# An antibody Fv against human PPT2

The surface in question on human lysosomal thioesterase PPT2 combines helices, strands and loops, with aromatic, polar and charged side chains lying among stretches of exposed backbone.

Target sequence: SYKPVIVVHGLFDSSYSFRHLLEYINETHPGTVVTVLDLFDGRESLRPLWEQVQGFREAVVPIMAKAPQGVHLICYSQGGLVCRALLSVMDDHNVDSFISLSSPQMGQYGDTDYLKWLFPTSMRSNLYRICYSPWGQEFSICNYWHDPHHDDLYLNASSFLALINGERDHPNATVWRKNFLRVGHLVLIGGPDDGVITPWQSSFFGFYDANETVLEMEEQLVYLRDSFGLKTLLARGAIVRCPMAGISHTAWHSNRTLYETCIEPWLS

Starting Fv: VH: QVQLVQSGAEVKKPGSSVKVSCKASGGTFSNYAISWVRQAPGQGLEYLGYIIPIYGTANYNEKFKGRVTITADKSTSTAYMELSSLRSEDTAVYYCARGSKYFDWTPYYMDVWGQGTMVTVSS VL: DVVMTQSPLSLPVTLGQPASISCRSSQSLVHSDGDTYLYWFQQRPGQSPRRLIYKVSNRDSGVPDRFSGSGSGTDFTLKISRVEAEDVGVYYCMQGTYWPPTFGQGTKLEIK

Computed backbone of the complex, before any changes:
């Protein structure tokens, strides 16, 4: 039978959003146990990401214990950052495929309706003033805000992204890298028509340099230093890059072609 | 500098299909978006879709989904647009245009255009 | 789809005089990356479209400086400071912020 699938949702999201994805899995992999974790829904998704990681860790432990052959993770948007941190902090995870569905893995530098609603007078050029403060770091959105024009503030103030990327020293960095490297496959999904993730290449570990030129994964310092294992995973053939055009941010889990091309092959 | 050269004019009957080619020379092809746009006689411009050849996948305007197929051949630096179930309202000049590089995707730049291919559908 | 509305649709202009073309979108064209993907194209009689302006106000290489673009949000303008005979043709605005890209109806510029 097929490995169980654990689904982790994104910002201002809930388990209902994945009903089409569940339907597709049932059609192609009948009998698969799929659990969409119903934690940190709606406004609760604004809680600090380390708090969310702890809560999701507690929820996945019994699921993984019942599946000694392994599980798969499908993690959407902000949820992909939660999942990557889970893989780093859990020395006993048994994840085969980590499927990252349009997640801001290298951070976010884009004005969105959510940010305008939350911080109405802010623009991406000045949001660093809020996000790189202790108060701002209490919001999940700010935990992965990555202003390429204030890298020194990012490196000093980020309580989450700079740590899990190994961009700031942490006593657990070596252990986190070892744990993350236990994953069987890292499947990166995203595309140019997403409309929310900025730059959209963040879903593939690309990001802006100081001139807002996008550098791909292999040009990033965290890759070159192998800070959390990307270079090692790529050398093993464990990284799958599956870009797809024509999909908006809210449609990644409800597009059949995307599922069949980018997700289905990795749900052994 | 890149040039886009399209195949010649076509006259088709209703219900048939047409395949227009767009060959790139003088620059890189596979990692740039190639867009298709049409213009009926005396009318404005209408966007059909694009392909990024290094992906191998295309995106289509919903109006044409099911009738249009956009493909690319990286080895010959040629993009193709095929329109099926032709109707008289499909009579138009069809243009290809180069967009931005896939890695630094900038929406629908279309900075270099082909010369256009007239497709006439007559009953 | 985002509706792009141009005015005027026909613009007779005396040589050497200024011309102004308006373009309005049905929603804001500000992208999440902070840029506004509003483009202007020129189509001379019998020719392919040619891009003049990208991202509201940036002139392409080889475009004379008598052409300028401006605007923000939903309202955009293309100006020609002194119309020359070679400027005859149809001008289109296009938005690229939202899928699918959409064009205005076109403005036919003619010399009176």
């Amino acid at each position: 039978s097929y490995k169980p699938v654990i689904v982790v949702h994104g910002l201002f999201d809930s388990s209902y959003s994945f009903r089409h994805l569940l339907e597709y899995i049932n059609e192609t992999h009948p009998g698969t146990v799929v659990t969409v974790l119903d934690l940190f829904d709606g406004r609760e998704s604004l809680r600090p990401l380390w708090e969310q990681v702890q809560g999701f860790r507690e929820a996945v432990v019994p699921i993984m214990a019942k599946a000694p052959q392994g599980v798969h993770l499908i993690c959407y948007s902000q949820g992909g950052l939660v999942c990557r941190a889970l893989l780093s902090v859990m020395d006993d995870h048994n994840v085969d495929s980590f499927i990252s569905l349009s997640s801001p893995q290298m951070g976010q530098y884009g004005d969105t309706d959510y940010l305008k609603w939350l911080f109405p007078t802010s623009m991406r050029s000045n949001l660093y003033r809020i996000c790189y403060s202790p108060w701002g770091q209490e919001f999940s959105i700010c935990n992965y805000w990555h202003d390429p024009h204030h890298d020194d503030l990012y490196l000093n103030a980020s309580s989450f992204l700079a740590l899990i990327n190994g961009e700031r020293d942490h006593p657990n960095a070596t252990v986190w890298r070892k744990n993350f490297l236990r994953v069987g496959h890292l499947v990166l999904i995203g595309g140019p028509d997403d409309g929310v993730i900025t730059p959209w290449q963040s879903s593939f570990f690309g990001f802006y340099d100081a001139n807002e030129t996008v550098l791909e994964m292999e040009e990033q310092l965290v890759y070159l230093r192998d800070s959390f294992g990307l270079k090692t995973l790529l050398a093993r053939g464990a990284i799958v890059r599956c870009p797809m055009a024509g999909i908006s941010h809210t449609a990644w889990h409800s597009n059949r072609t995307l599922y069949e091309t980018c997700i289905e092959p990795w749900l052994s | 500098q890149v040039q886009l050269v399209q195949s010649g004019a076509e006259v088709k009957k209703p219900g048939s299909s047409v395949k227009v080619s767009c060959k790139a020379s003088g620059g890189t092809f596979s990692n740039y978006a190639i867009s298709w746009v049409r213009q009926a006689p005396g009318q404005g411009l209408e966007y059909l879709g694009y392909i990024i050849p290094i992906y191998g996948t295309a995106n289509y305007n919903e109006k044409f989904k099911g009738r249009v197929t956009i493909t690319a051949d990286k080895s010959t630096s040629t993009a193709y647009m095929e329109l099926s179930s032709l109707r008289s309202e499909d009579t138009a000049v069809y243009y290809c245009a180069r967009g931005s590089k896939y890695f630094d995707w900038t929406p629908y730049y279309m900075d270099v255009w082909g010369q256009g291919t007239m497709v006439t559908v007559s009953s | 789809d985002v509706v792009m509305t141009q005015s005027p649709l026909s613009l007779p202009v005396t040589l050497g005089q200024p011309a102004s073309i308006s373009c309005r979108s049905s929603q804001s064209l500000v992208h999440s990356d902070g840029d506004t993907y509003l483009y202007w194209f020129q189509q001379r009689p019998g020719q392919s479209p040619r891009r003049l302006i990208y991202k509201v106000s940036n002139r392409d290489s080889g475009v004379p400086d008598r052409f300028s673009g401006s605007g923000s949000g939903t309202d955009f303008t293309l100006k020609i400071s002194r119309v020359e005979a070679e400027d005859v043709g149809v001008y289109y605005c296009m938005q690229g912020t939202y899928w699918p890209p959409t064009f205005g109806q076109g403005t036919k510029l003619e010399i009176k």

Binder residues carry H: or L: for the heavy or light chain, target residues have no prefix, and numbering runs sequentially along each chain. All structures and effects are computed, and none has been confirmed by experiment. Each design is made from and compared with the parent, the best design so far.

## CDR-H3 and its neighbouring loops

The starting Fv has no reliable pose, so its contacts are unknown. What does H:W105S+L:D35N do?

Prediction: It ranks just as poorly. Removing a bulky ring and a negative charge leaves the pose unsettled.

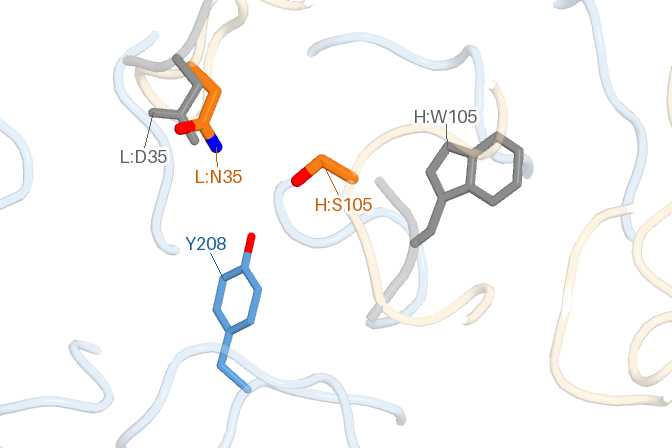
H:W105S+L:D35N near Y208, with the old binder overlaid on the new pose, old side chains gray, new ones orange and target residues blue. Throughout, dashed lines are the polar contacts of just the one model drawn; a bond that most other predictions lack is treated as absent in the text.

What about H:F103Y+L:D35N, which adds a hydroxyl in CDR-H3?

Prediction: The pair is neutral, with no dependable contacts to interpret.

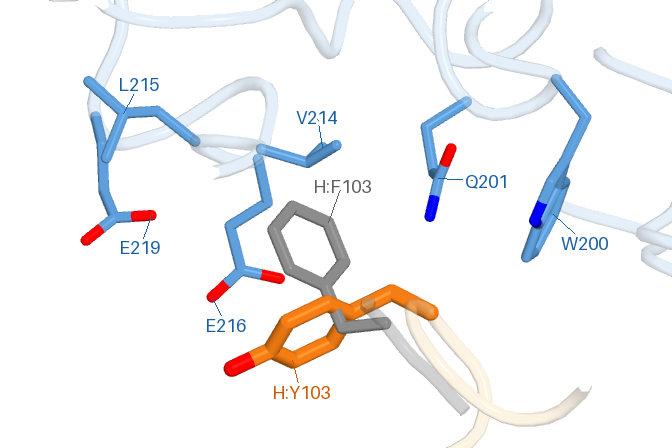
H:F103Y near Q201, V214, L215 and E216.

How does L:S32H+L:D33N, confined to CDR-L1, fare?

Prediction: The ranking stays equally poor and the placement uncertain. The starting Fv remains the parent.

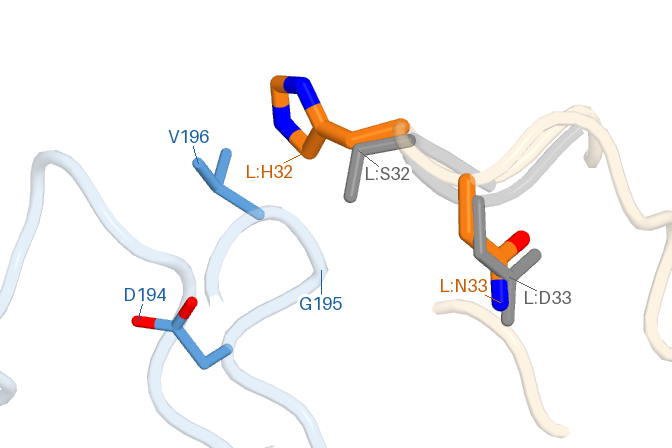
L:S32H+L:D33N near D194, G195 and V196, with the old binder overlaid.

What follows from H:A33Y+H:Y102W, which enlarges side chains in CDR-H1 and CDR-H3?

Prediction: This design ranks far better and becomes the parent. H:W102 lies against W200, F204, R241 and P243, while H:Y33 meets A245. The broad indole probably anchors the Fv on this largely nonpolar patch, although neither mutation is tested alone.

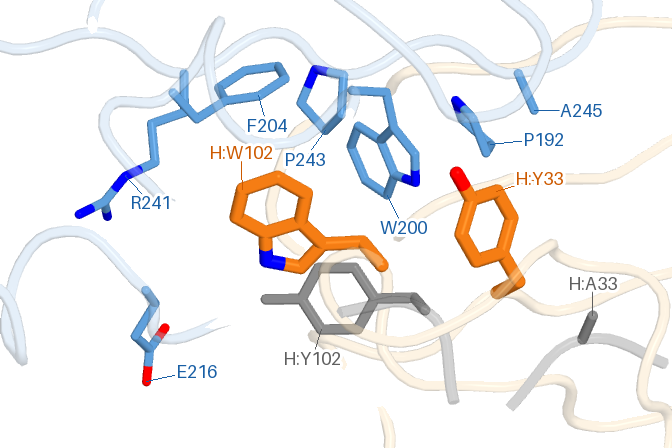
H:A33Y+H:Y102W with W200, F204, R241, P243 and A245.

## CDR-H2 and the surrounding contacts

H:Y33 touches A245, H:Y55 rests on R241 and P243, H:N59 hydrogen-bonds to the A245 backbone, and L:S32 touches G195. What does H:Y33I+H:Y55D+H:N59F+L:S32L do?

Prediction: It is strongly deleterious, and the Fv no longer has a definite pose. Giving up aromatic packing and a hydrogen-bonding side chain together may remove too much support.

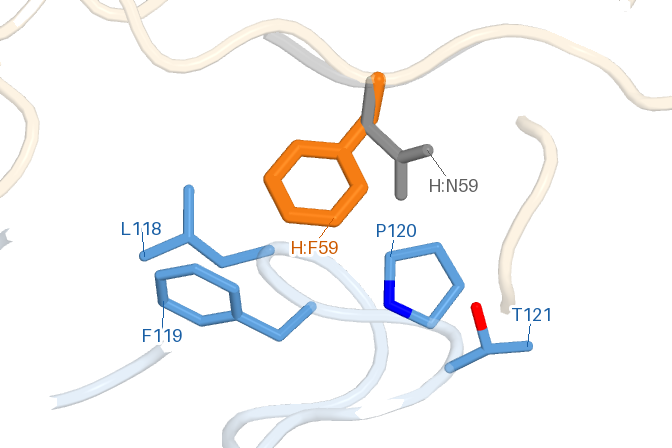
H:N59F near L118, F119 and P120, with the old binder overlaid.

H:Y50 hydrogen-bonds to the A245 backbone and H:Y108 to D193. H:F103 covers Q201 and V214 to E216, while H:T106 and L:D33 only graze the target. How does H:Y50L+H:F103M+H:T106I+H:Y108N+L:D33Y compare?

Prediction: It ranks about the same and is not kept. The pose shifts and both hydrogen bonds go, while L:Y33 bonds to the G195 and I197 backbone and packs against W200. Gains may offset losses.

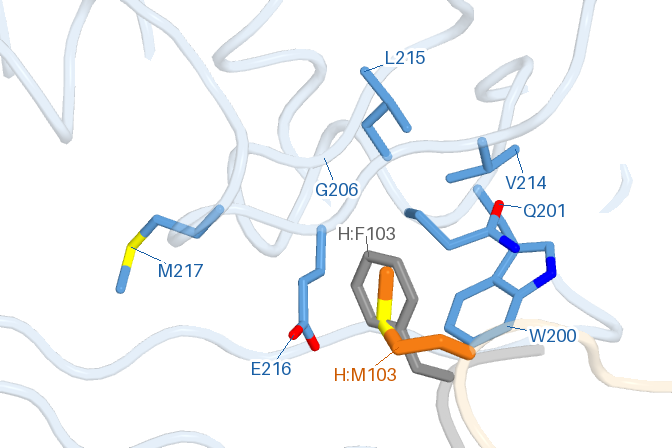
H:F103M beside Q201, V214, L215 and E216.

H:Y33 and H:N59 contact A245, whereas H:I54, H:W105 and L:D35 make no lasting contact. What comes of H:Y33A+H:I54E+H:N59S+H:W105S+L:D35N?

Prediction: A slight benefit makes this the parent. H:S59 keeps the backbone bond and packs against A245, H:S105 brushes W200 and Q201, and L:W99 gains contacts with D193 and A245. The H:Y33 packing and H:Y50 hydrogen bond are lost, and no single mutation can be credited.

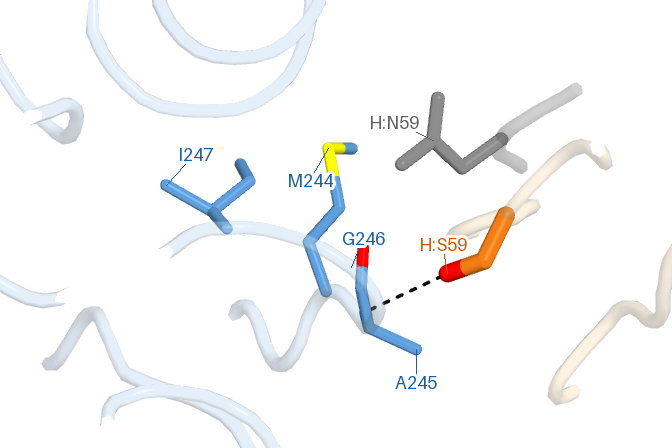
H:N59S beside M244, A245 and G246.

H:S59 now bonds to A245, and H:D104 lightly touches W200 and Q201. What is the effect of H:S59N+H:D104G?

Prediction: The design ranks far worse. H:N59 retains the bond, but H:G104 makes no stable contact and H:W102 loses R241. Glycine may loosen the loop that presents the tryptophan.

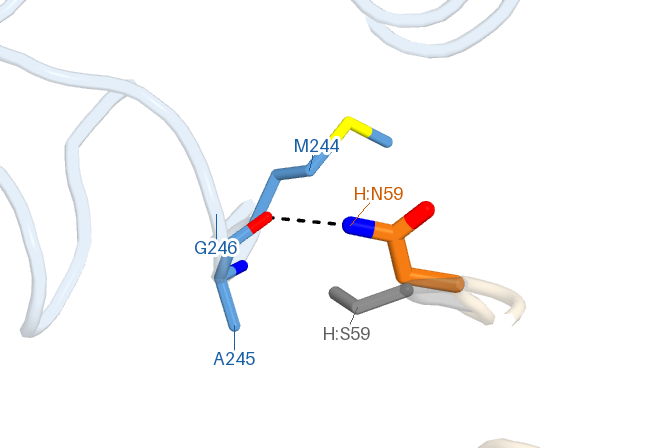
H:S59N beside M244, A245 and G246.

Suppose the same A245 contact changes together with L:S32, which grazes R124. Where does H:S59N+L:S32T rank?

Prediction: Slightly worse. H:N59 still bonds to A245 and L:T32 bonds to T198, but the L:W99 backbone loses its bond to D193. This milder result suggests that H:D104G drives much of the previous drop.

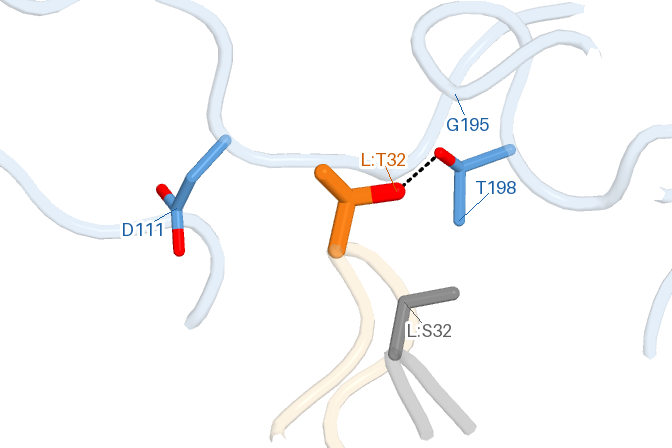
L:S32T near D111, G195 and T198.

H:T57 packs against C242 and P243 and hydrogen-bonds to the P243 backbone. What happens when it changes alongside the A245 contact, in H:T57V+H:S59N?

Prediction: The Fv is predicted to bind worse, so the parent stays. H:V57 touches M244 instead, and L:W99 loses D193 and A245. Valine resembles threonine in shape but lacks its hydroxyl, making the missing backbone bond a likely cause.

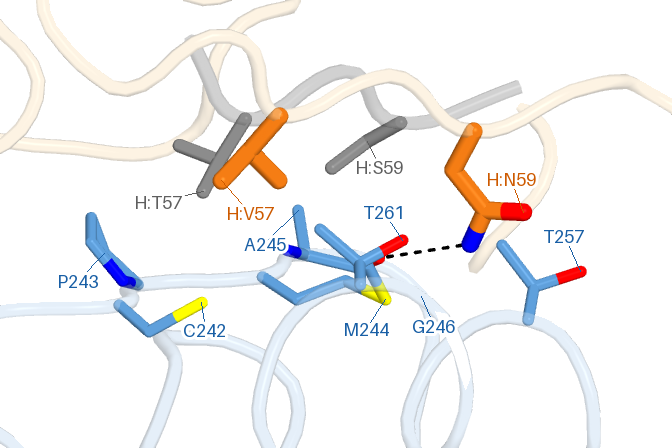
H:T57V+H:S59N along C242 to G246.

## CDR-L1 and the target loop around G195

L:H31 has no consistent partner, and L:S32 only skims R124. What does L:H31R+L:S32Y bring?

Prediction: It is beneficial and is carried forward. L:R31 bonds to the P192 backbone, while L:Y32 lies on G195 and V196 and bonds to the I197 backbone. Longer side chains apparently reach main-chain groups that the shorter ones miss.

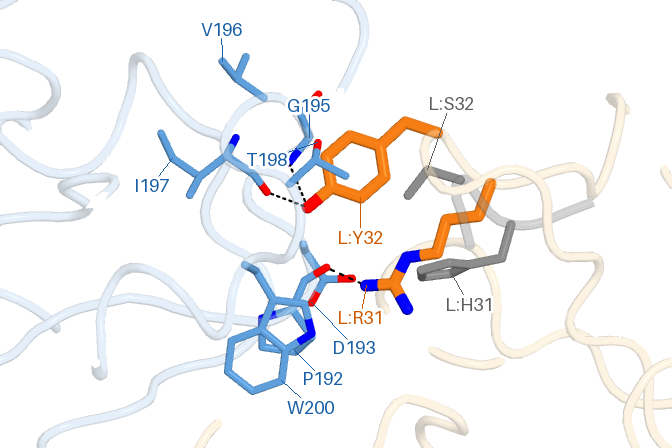
L:H31R+L:S32Y with P192, G195, V196 and I197.

L:Y32 holds that loop, L:D33 grazes R124 and Y208, H:S59 bonds to A245, and H:A33 has no regular contact. How does H:A33Y+H:S59N+L:Y32N+L:D33R fare?

Prediction: It ranks slightly better and becomes the parent. H:Y33 regains A245, H:N59 adds packing against M244, and L:N32 bonds to the G195 backbone. L:R33 touches T198 and bonds to Y208, though repulsion from nearby R124 may limit the gain.

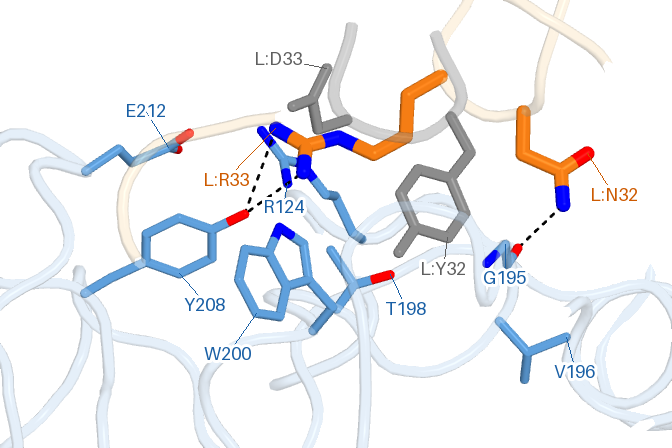
L:Y32N+L:D33R among R124, G195, T198 and Y208.

## The central contacts

H:W102 sits on W200, F204, R241 and P243, and L:W99 on G246. What does H:W102F+L:W99F do?

Prediction: Binding is expected to be far worse. L:F99 still touches G246, but H:F102 misses R241, and the bond from L:N32 to G195 disappears. The smaller ring may underfill the H:W102 site, although the light-chain mutation could contribute.

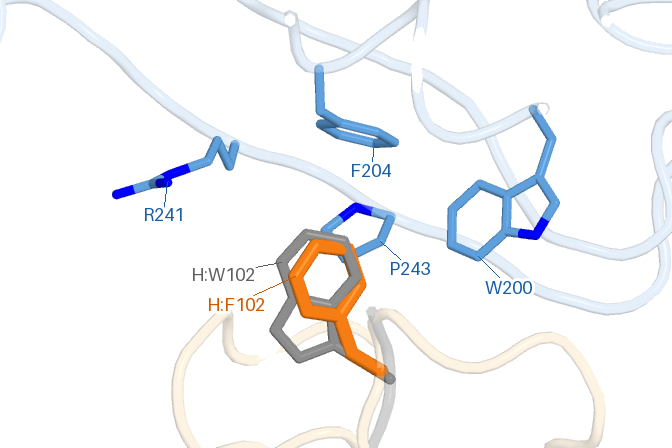
H:W102F against W200, F204, R241 and P243.

H:N31 has no stable contact, while H:Y50 packs against A245 and bonds to its backbone. What about H:N31S+H:Y50I?

Prediction: This pair ranks better and is kept. H:I50 retains the packing without the bond, H:T57 gains P243 and M244, and H:S105 bonds to W200, though H:Y33 loses A245. A compact side chain may let the neighbours settle closer, but its effect is not isolated.

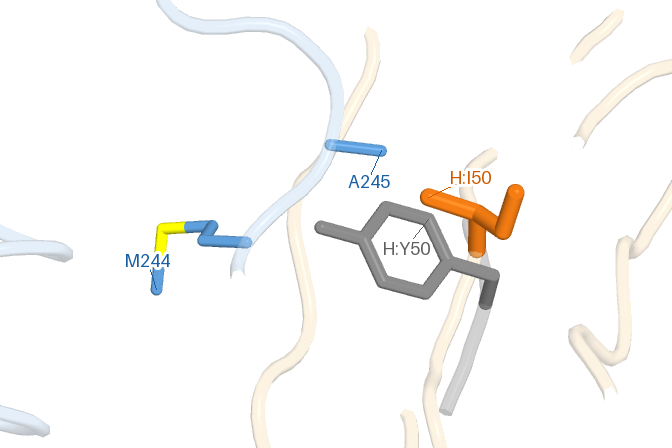
H:Y50I beside M244 and A245.

H:K101 makes no persistent contact. Does H:K101R change the ranking?

Prediction: It is neutral and is not adopted. Arginine forms a salt bridge with E216, but the cost of stripping water from the charges may cancel the attraction.

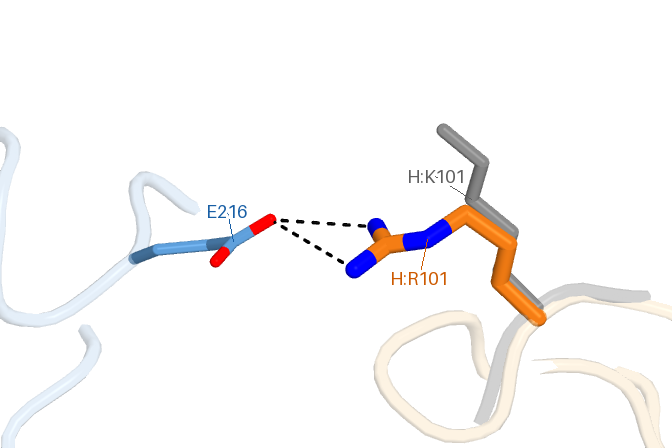
H:K101R beside E216.

## The rim of the interface

L:N32 bonds to the G195 backbone, while L:K55 and L:Y98 lack steady partners. How does L:N32Y+L:K55E+L:Y98K compare?

Prediction: It ranks level with the parent, which stays. L:Y32 keeps the bond and packs against G195 and V196, perhaps offset by contacts lost at H:T57 and H:S105.

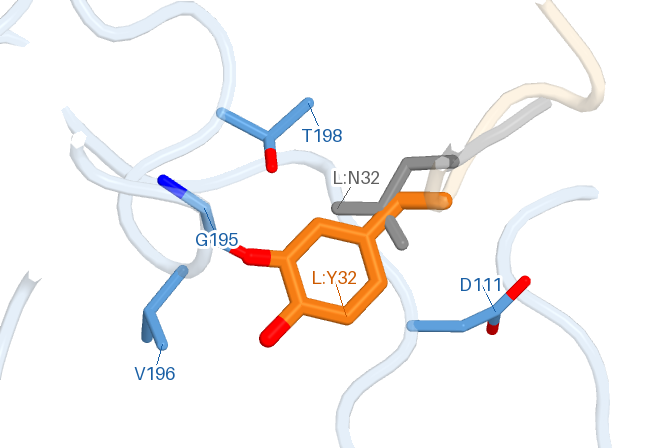
L:N32Y near D111, G195, V196 and T198.

With L:N32 on G195 and L:R33 against the like-charged R124, what does L:N32Y+L:R33T do?

Prediction: Little changes, and the parent stands. L:Y32 touches G195 and T198 and bonds to the I197 backbone, while L:T33 just brushes T198. Relief from repulsion may be balanced by lost packing against R124.

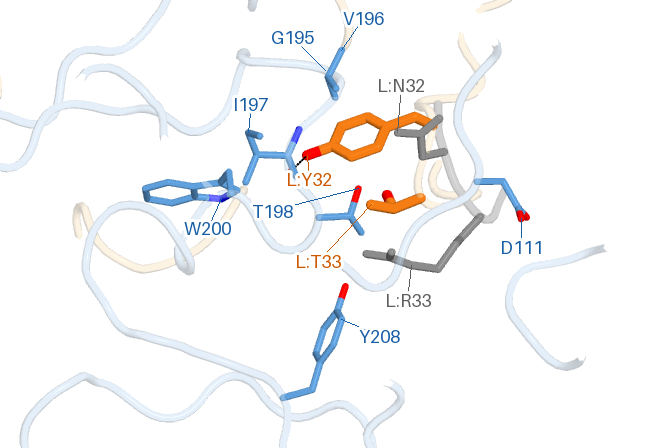
L:N32Y+L:R33T near G195, I197, T198 and Y208.

What of L:N32Y+L:Y98K, which replaces the G195 partner and a residue without steady contact?

Prediction: The effect is neutral, and the pair is dropped. L:Y32 now bonds to the G110 and D111 backbone, and L:R33 pairs with E212, while L:R31 loses its bond to D193. The tyrosine's shifting partners suggest that it has no single preferred site.

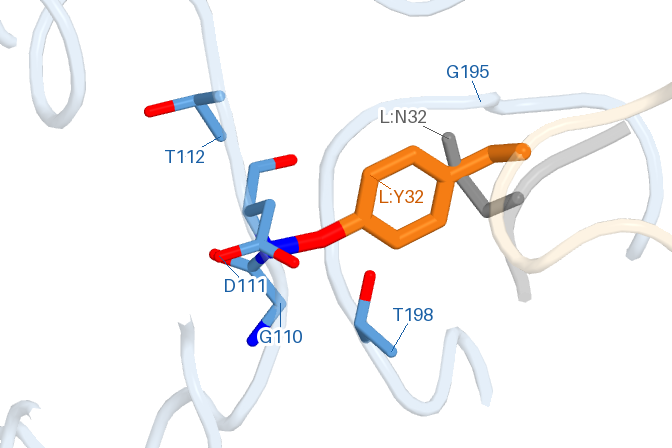
L:N32Y near G110, D111 and T198.

Neither H:G27 nor L:K55 steadily touches the target. Where does H:G27Y+L:K55E rank?

Prediction: About the same, leaving the parent in place. Neither new side chain engages PPT2, which probably explains the result.

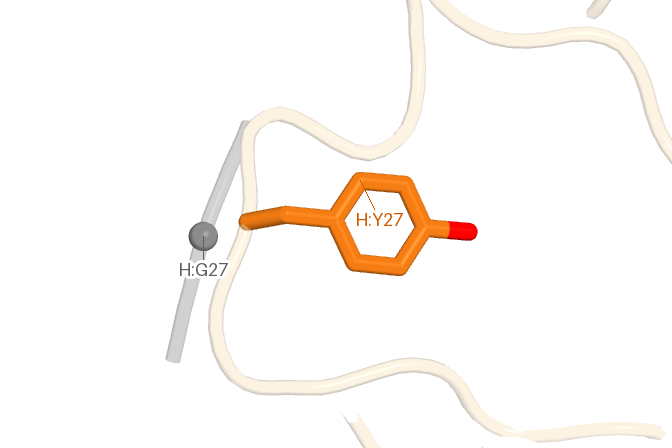
H:G27Y, with no target residue close enough to be drawn.

## The whole interface

The best design overall is the one made by H:N31S+H:Y50I. It ranks far better than the start, has a confidently predicted interface, and carries H:N31S+H:A33Y+H:Y50I+H:I54E+H:Y102W+H:W105S and L:H31R+L:S32N+L:D33R+L:D35N.

Final Fv: VH: QVQLVQSGAEVKKPGSSVKVSCKASGGTFSSYYISWVRQAPGQGLEYLGIIIPEYGTANYNEKFKGRVTITADKSTSTAYMELSSLRSEDTAVYYCARGSKWFDSTPYYMDVWGQGTMVTVSS VL: DVVMTQSPLSLPVTLGQPASISCRSSQSLVRNRGNTYLYWFQQRPGQSPRRLIYKVSNRDSGVPDRFSGSGSGTDFTLKISRVEAEDVGVYYCMQGTYWPPTFGQGTKLEIK

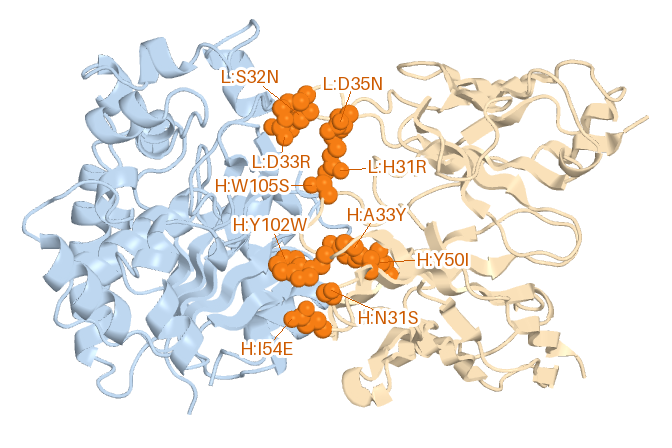
The final complex, with the target pale blue, the binder pale orange and side chains that differ from the start as orange spheres.

The predictions favor a large aromatic anchor, H:W102, on the patch formed by W200, F204, R241 and P243. Other rings surround it: H:Y55 on R241 and P243, H:F103 on Q201 and V214 to E216, H:Y108 on D193 and L:W99 on G246.

Along exposed target backbone, they favor hydrogen-bonding side chains: threonine at H:57 for P243, asparagine or serine at H:59 for A245, arginine at L:31 near D193, and asparagine or tyrosine at L:32 near G195. A compact nonpolar residue at H:50 and a small polar one at H:105 fit this arrangement.

They argue against shrinking both tryptophans, placing glycine at H:104, removing the H:57 hydroxyl, or replacing several CDR-H2 contacts at once, though each warning rests on combined mutations. Extra salt bridges and changes away from the contact surface bring no predicted gain in binding.